A tyrosine sits in the middle of this site on bacterial serine acetyltransferase, on a helix lined with hydrophobic side chains and bordered by lysines and arginines. What should an 81-residue minibinder offer such a surface?

Target sequence: MIQSKADLREYMEADRIHLGYEYKKPKIRDIVWRYEIYLRKSEYYNNVSGGVLHKIAGIYCKSIWNILGLMCGFSIGLNCFEKGLSISHIGTIVVNHEAKIGENCRLHVCVNIGTGSPQIGNNVYIGPGAKIFGKIRIANGIKIGANAVVNKDFYQEGKTIVGVPAKYIE

Starting binder: SMAESLGRLPASAGAAFQQFIKDLRDPKDGSMIALQRIANRFNLGLAQAIYQFAKENPSDEKDDQEIAKDLEEDIPDFKAN

All structures here are computer models, and every effect on binding is predicted from them rather than measured. The binder has three helices, and the second and third meet that tyrosine, target Tyr60. Each step edits the parent sequence, meaning the best binder so far.

Problem. Asp74→Phe replaces a binder residue in helix 3 that hydrogen-bonds to target Tyr60. How does the variant compare with the parent sequence?

Solution. It is predicted to bind far worse, and the edit is dropped. No reliable binding arrangement emerges, so there are no new contacts to read. Phenylalanine cannot keep the hydrogen bond, and its bulky ring may suit this polar spot poorly.

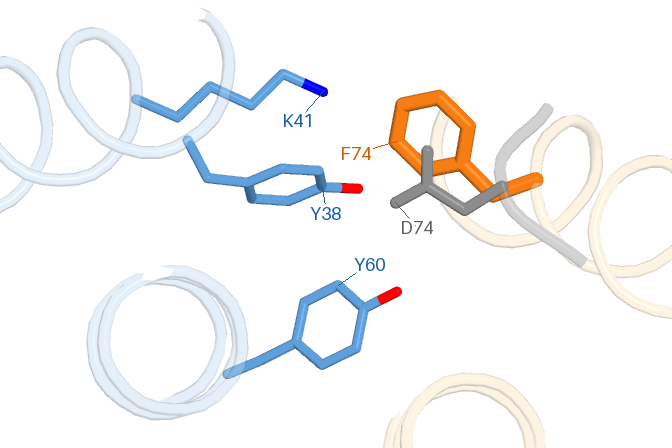
Asp74→Phe is shown with the old side chain in gray, the new one in orange, and target Tyr38, Lys41 and Tyr60 in blue. The close-ups each come from a single predicted structure, whose polar contacts are dashed; only those that persist from model to model count as bonds in the text.

Problem. Ala39→Met lengthens a binder side chain in helix 2 that only grazes target Ile67. Should we consider this a downgrade?

Solution. Yes, a predicted downgrade, so alanine stays. Methionine reaches target Ile67, Leu68 and Met71, but binder Gln36, Asp74 and Phe78 lose their contacts with target Met71, Tyr60 and Ile64, respectively. The extra bulk may gain local packing by disturbing the wider fit.

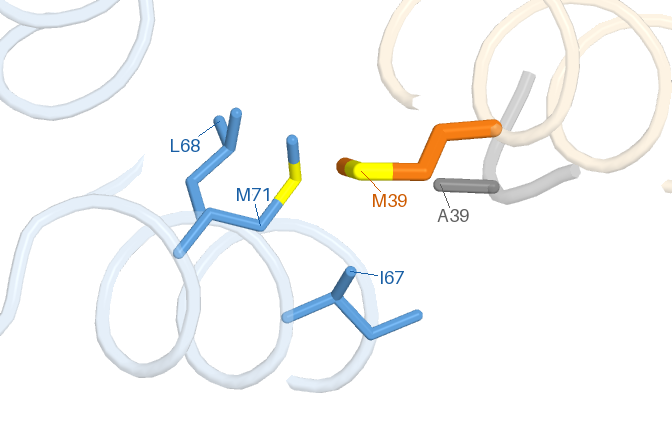
Ala39→Met is shown beside target Ile67, Leu68 and Met71.

Problem. Binder Ala68, in helix 3, has no lasting contact with the target. What happens to binding with Ala68→Lys?

Solution. Binding is predicted to improve, and Lys68 enters the parent sequence. The lysine finds no steady target partner either. Elsewhere, binder Asp26 and Asp29 form salt bridges with target Arg29 and binder Ile33 meets target Ile28, while helix 1 gives up contacts with target Val52 and Ile59. The effect seems indirect, and the contacts do not reveal how it arises.

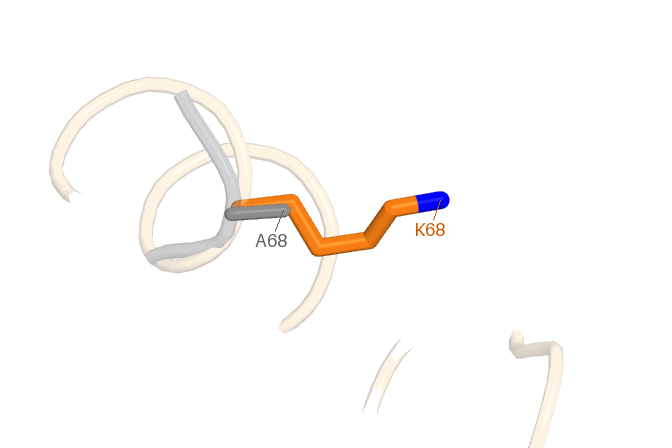
Ala68→Lys is shown with no target residue near enough to draw.

Problem. Ala15→Val alters a position in binder helix 1 that has no regular target partner. Would you tag it better, worse or tie?

Solution. A predicted tie, and the parent sequence stands. Valine also stays out of the interface, which probably explains the indifference, although binder Gln36 loses touch with target Met71.

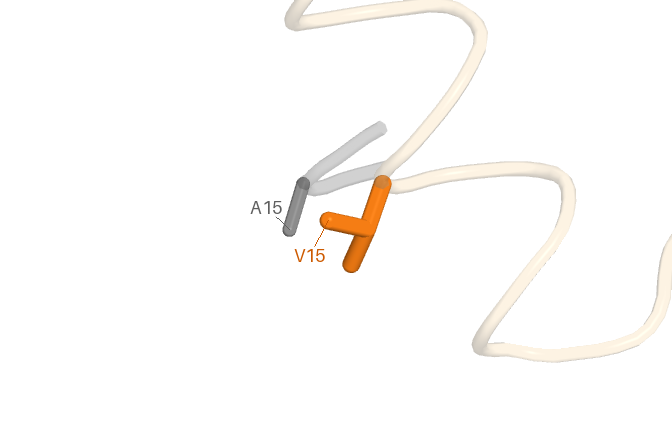
Ala15→Val is shown without target residues, since none lies close by.

Problem. Asp74→Glu extends the binder acid that hydrogen-bonds to target Tyr60. Is this variant a stronger binder?

Solution. No, it is predicted to be weaker and is set aside. Glutamate keeps the hydrogen bond and adds a salt bridge to target Lys41, but binder Glu66 loses its bridge to target Lys5. The longer side chain may nudge helix 3, though this exchange does not clearly explain the decline.

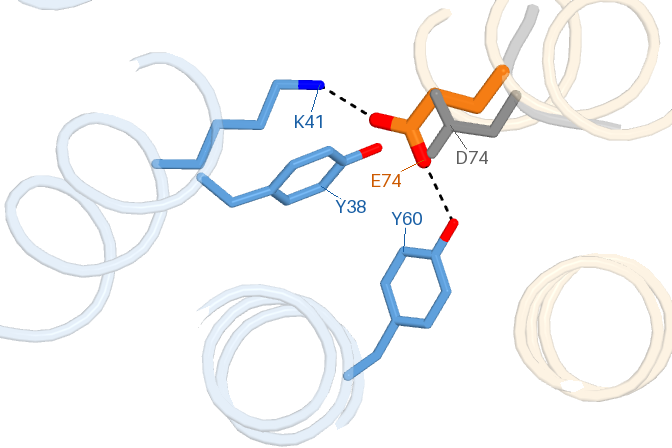
Asp74→Glu is shown with target Tyr38, Lys41 and Tyr60.

Problem. This step combines Ala54→Phe, Asp64→Val and Glu66→Gln. Binder Ala54 in helix 2 and Asp64 in helix 3 rest against target Leu53, while binder Glu66 pairs with target Lys5. Is the binder likely to become stickier?

Solution. No, it is expected to be far less sticky, and none of the edits is kept. The variant cannot be placed on the target with confidence. Crowding around target Leu53 and the removal of negative charge are both plausible causes, which this step cannot separate.

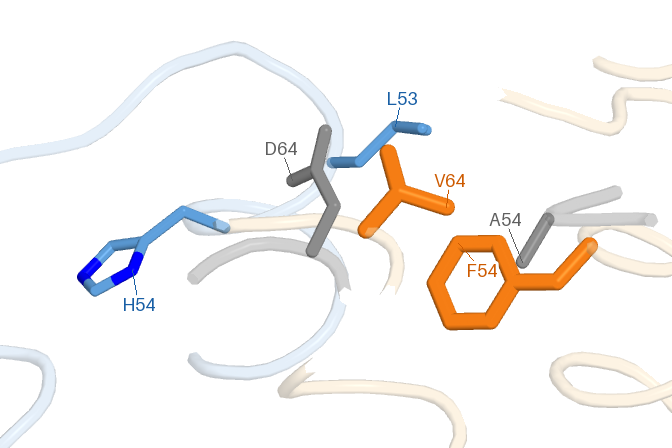
Ala54→Phe and Asp64→Val are shown near target Leu53 and His54.

Problem. Binder Phe78, late in helix 3, leans on target Ile64. Following Phe78→Arg, how does the binder compare with the parent sequence?

Solution. Its predicted binding is far worse, so phenylalanine remains. Arginine holds no steady contact, binder Ile67 leaves target Ala57, and binder Asp77 loses its salt bridge to target Arg34, although binder Arg37 reaches target Ile28. A positive charge is probably a poor substitute for a nonpolar ring beside isoleucine.

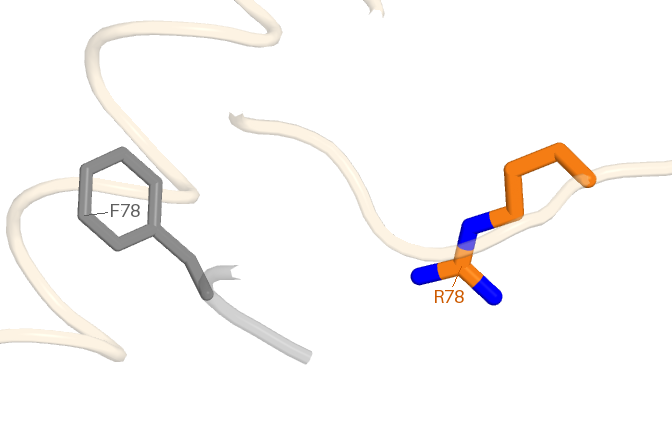
Phe78→Arg is shown with the old binder laid onto the new pose and no target residue close enough to draw.

Problem. Asp29→Trp replaces a binder loop residue that forms a salt bridge with target Arg29. Does this count as a downgrade?

Solution. No, the prediction is essentially a lateral move, and Asp29 is retained. Tryptophan lies against target His89 and Ile90, and binder Phe53 picks up target Val52. The new packing may roughly repay the lost charge pair.

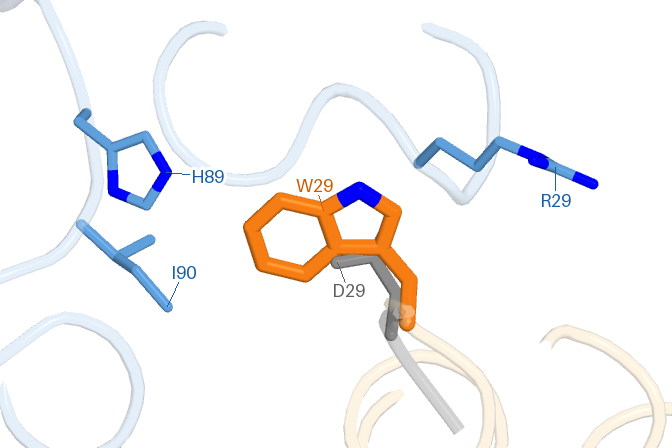
Asp29→Trp is shown with target Arg29, His89 and Ile90.

Problem. Binder Arg37 in helix 2 brushes target Ile28. In helix 3, binder Asp63 both hydrogen-bonds to and rests on target His54, and binder Asp64 touches target Leu53. What happens with Arg37→Met, Asp63→Glu and Asp64→Thr together?

Solution. Predicted binding deteriorates sharply, and the edits are discarded. Methionine settles against target Ile28, and the other new side chains keep their predecessors' contacts. However, binder Asp26 and Glu66 lose their salt bridges, and binder Ile67 slips off target His54. The overall seating may have shifted, but no single edit can be blamed.

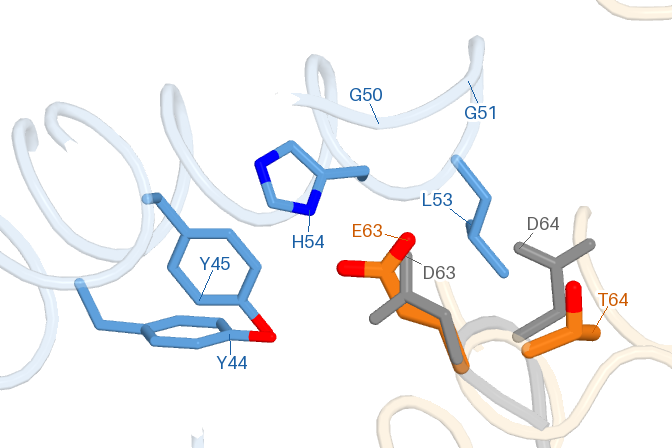
Asp63→Glu and Asp64→Thr are shown with target residues including Tyr44, Tyr45, Leu53 and His54.

Problem. Consider Pro10→Met, Asn43→Phe and Asp74→Glu. Binder Pro10 in helix 1 has no stable target contact, binder Asn43 in helix 2 touches target Ile64, and binder Asp74 hydrogen-bonds to target Tyr60. Better, worse or tie?

Solution. Better in the prediction, and all three edits join the parent sequence. Binder Phe43 spreads across target Ile64, Ile67 and Leu68, binder Glu74 engages target Lys41 and Tyr60, and the methionine has no steady partner. Binder Met2, Leu9 and Arg37 gain packing, while the bridges to target Arg29 and the contact of binder Met32 with target Ile31 disappear.

Since Asp74→Glu alone fares worse, the gain presumably depends on one or both of its companions. An aromatic ring on a hydrophobic patch is an attractive explanation, but removing proline could also steady helix 1, and neither edit is tested alone.

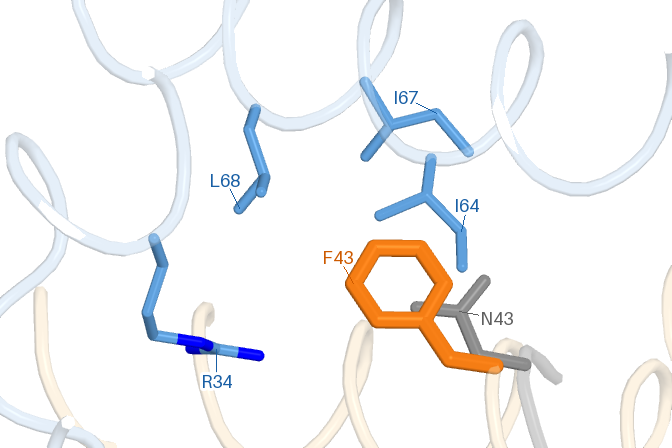
Asn43→Phe is shown with target Arg34, Ile64, Ile67 and Leu68.

Problem. Asn81→Gly removes the side chain at the binder's C-terminus, which rests on target Ile28. Is the result a stronger binder?

Solution. No, it is computed to be equivalent, and the edit is not adopted. Glycine only skims target Ile28, while binder Asn40 comes into contact with it and perhaps compensates.

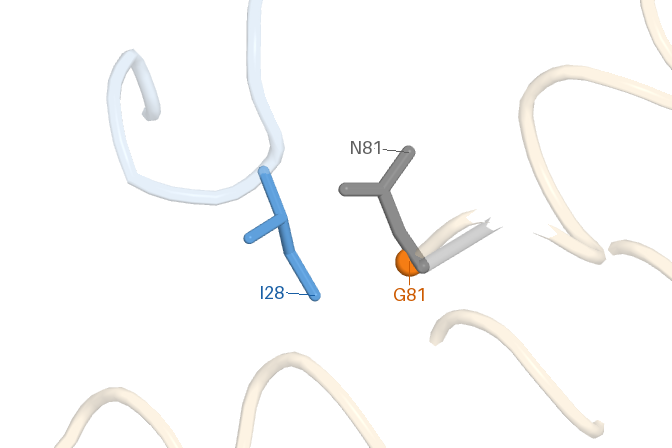
Asn81→Gly is shown beside target Ile28.

Problem. Binder Ile50, in helix 2, sits against target Ile56 and Tyr60. Is Ile50→Val likely to make the binder stickier?

Solution. No, predicted binding is about unchanged, so isoleucine stays. Valine reaches the same partners, and binder Ala39 gains contact with target Met71. The smaller branched side chain apparently covers this patch adequately.

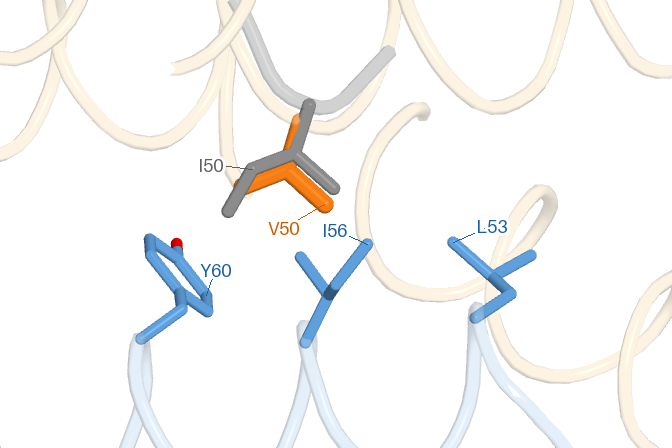
Ile50→Val is shown with target Leu53, Ile56 and Tyr60.

Problem. This step makes Phe43→Trp, Leu46→Val and Ile67→Trp. Binder Phe43 covers target Ile64, Ile67 and Leu68, binder Leu46 in helix 2 meets target Tyr60, and the binder's own Ile67 in helix 3 touches target Leu53, His54 and Ala57. How does the variant compare with the parent sequence?

Solution. It is modelled as binding far worse and is dropped. Valine keeps target Tyr60, and both tryptophans now touch that ring too, with binder Trp43 giving up target Leu68 and binder Trp67 giving up target His54. Binder Asp63 switches from target His54 to Tyr44, and binder Asn40 loses its hydrogen bond to target Arg34. The large rings may crowd the interface, though the individual effects are unresolved.

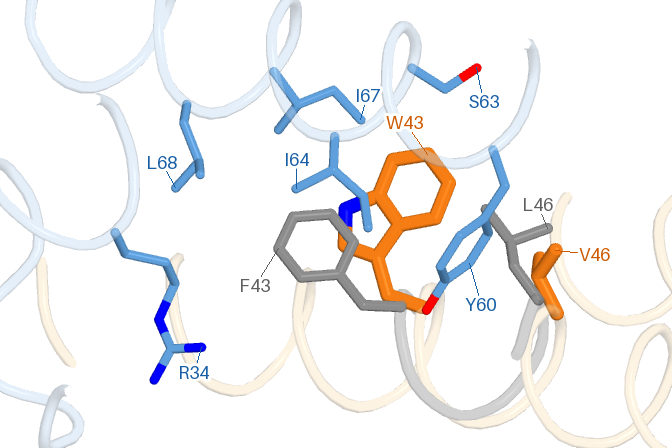
Phe43→Trp and Leu46→Val are shown with target residues including Tyr60, Ile64, Ile67 and Leu68.

Problem. In helix 2, binder Gln36 lies against target Ile28, Ile31 and Met71, and binder Phe42 against target Ile67. In helix 3, binder Asp63 hydrogen-bonds to target His54. Is the combination of Gln36→Asp, Phe42→Met and Asp63→Pro a downgrade?

Solution. Yes, a large predicted downgrade, leaving the parent sequence as it is. No trustworthy complex emerges. Aspartate would bring charge among nonpolar residues, methionine removes an aromatic face, and proline would forfeit the hydrogen bond and might distort the helix. Any of these could contribute.

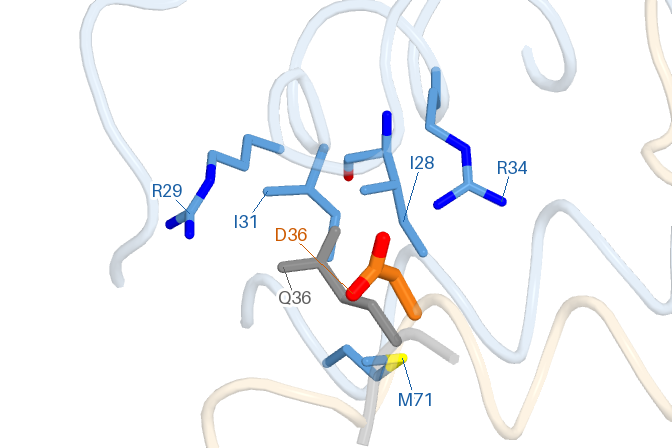
Gln36→Asp is shown with the variant laid onto the earlier design's pose, near target Ile28, Arg29, Ile31, Arg34 and Met71.

Problem. Along helix 2, binder Phe42 touches target Ile67, binder Phe43 spans target Ile64, Ile67 and Leu68, and binder Phe53 covers target Val52, Leu53 and Ile56. What happens with Phe42→Leu, Phe43→Leu and Phe53→Tyr?

Solution. Binding is expected to deteriorate greatly, so the phenylalanines stay. Binder Leu42 scarcely reaches target Ile67, binder Leu43 keeps only target Ile64, and binder Tyr53 loses target Val52. Elsewhere on the binder, Ala39 and Asn40 gain packing, Gln36 and Leu71 lose some, and Asn40 loses its hydrogen bond. Thinner hydrophobic coverage is the likely collective cause.

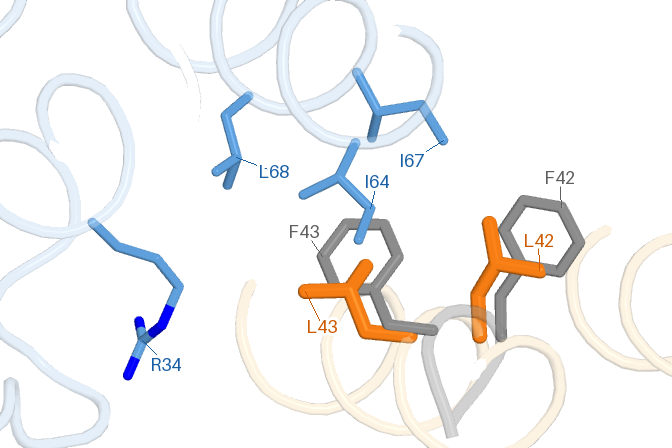
Phe42→Leu and Phe43→Leu are shown with target Arg34, Ile64, Ile67 and Leu68.

Problem. Gln36→Ala shortens the binder side chain that meets target Ile28, Ile31 and Met71. Which tag fits: better, worse or tie?

Solution. The prediction is a tie, and glutamine is kept. Alanine still touches target Ile28 and Ile31, binder Met32 gains target Ile31, and binder Asn40 trades its hydrogen bond with target Arg34 for contact with target Ile28. Glutamine's length seems dispensable, which suggests that the variant containing Gln36→Asp suffers from the added charge or from its other edits.

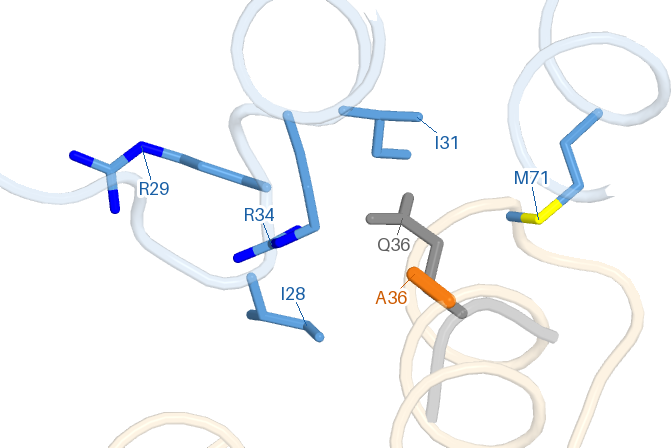
Gln36→Ala is shown with target Ile28, Arg29, Ile31, Arg34 and Met71.

The best design overall carries Pro10→Met, Asn43→Phe, Ala68→Lys and Asp74→Glu. It is predicted to bind far better than the starting binder, and its interface is modelled with confidence.

Final sequence: SMAESLGRLMASAGAAFQQFIKDLRDPKDGSMIALQRIANRFFLGLAQAIYQFAKENPSDEKDDQEIKKDLEEEIPDFKAN

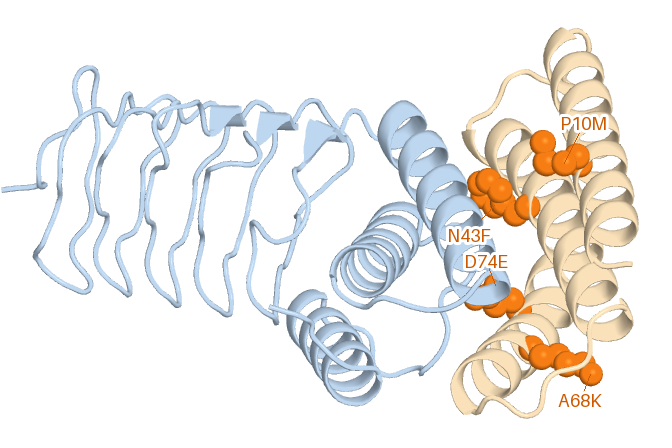
The whole final complex is shown with the target in pale blue, the binder in pale orange, and the side chains that differ from the start as orange spheres.

So what does this target want? The predictions favor a well-fitted hydrophobic strip along binder helix 2. Phe42 and Phe43 cover the patch around target Ile64, Ile67 and Leu68, binder Leu46, Ala47 and Ile50 meet target Tyr60, and binder Phe53 covers target Val52, Leu53 and Ile56. Binder helix 3 adds the aliphatic Ile67 and Leu71, with acids at the margins: binder Asp63, Asp70, Glu74 and Asp77 pair with target His54, Lys5, Lys41 and Lys25, respectively. Binder Glu74 also hydrogen-bonds to target Tyr60, but comes out ahead only in combination with other edits, while binder Lys68 is favored without any steady target contact.

The predictions tolerate valine at binder positions 15 and 50, tryptophan at 29, alanine at 36 and glycine at 81. They advise against methionine at 39, phenylalanine at 74 and arginine at 78. On the less specific evidence of combined edits, they also disfavor replacing the interface phenylalanines of helix 2, putting tryptophans beside target Tyr60, or reworking the binder residues around target Leu53 and His54.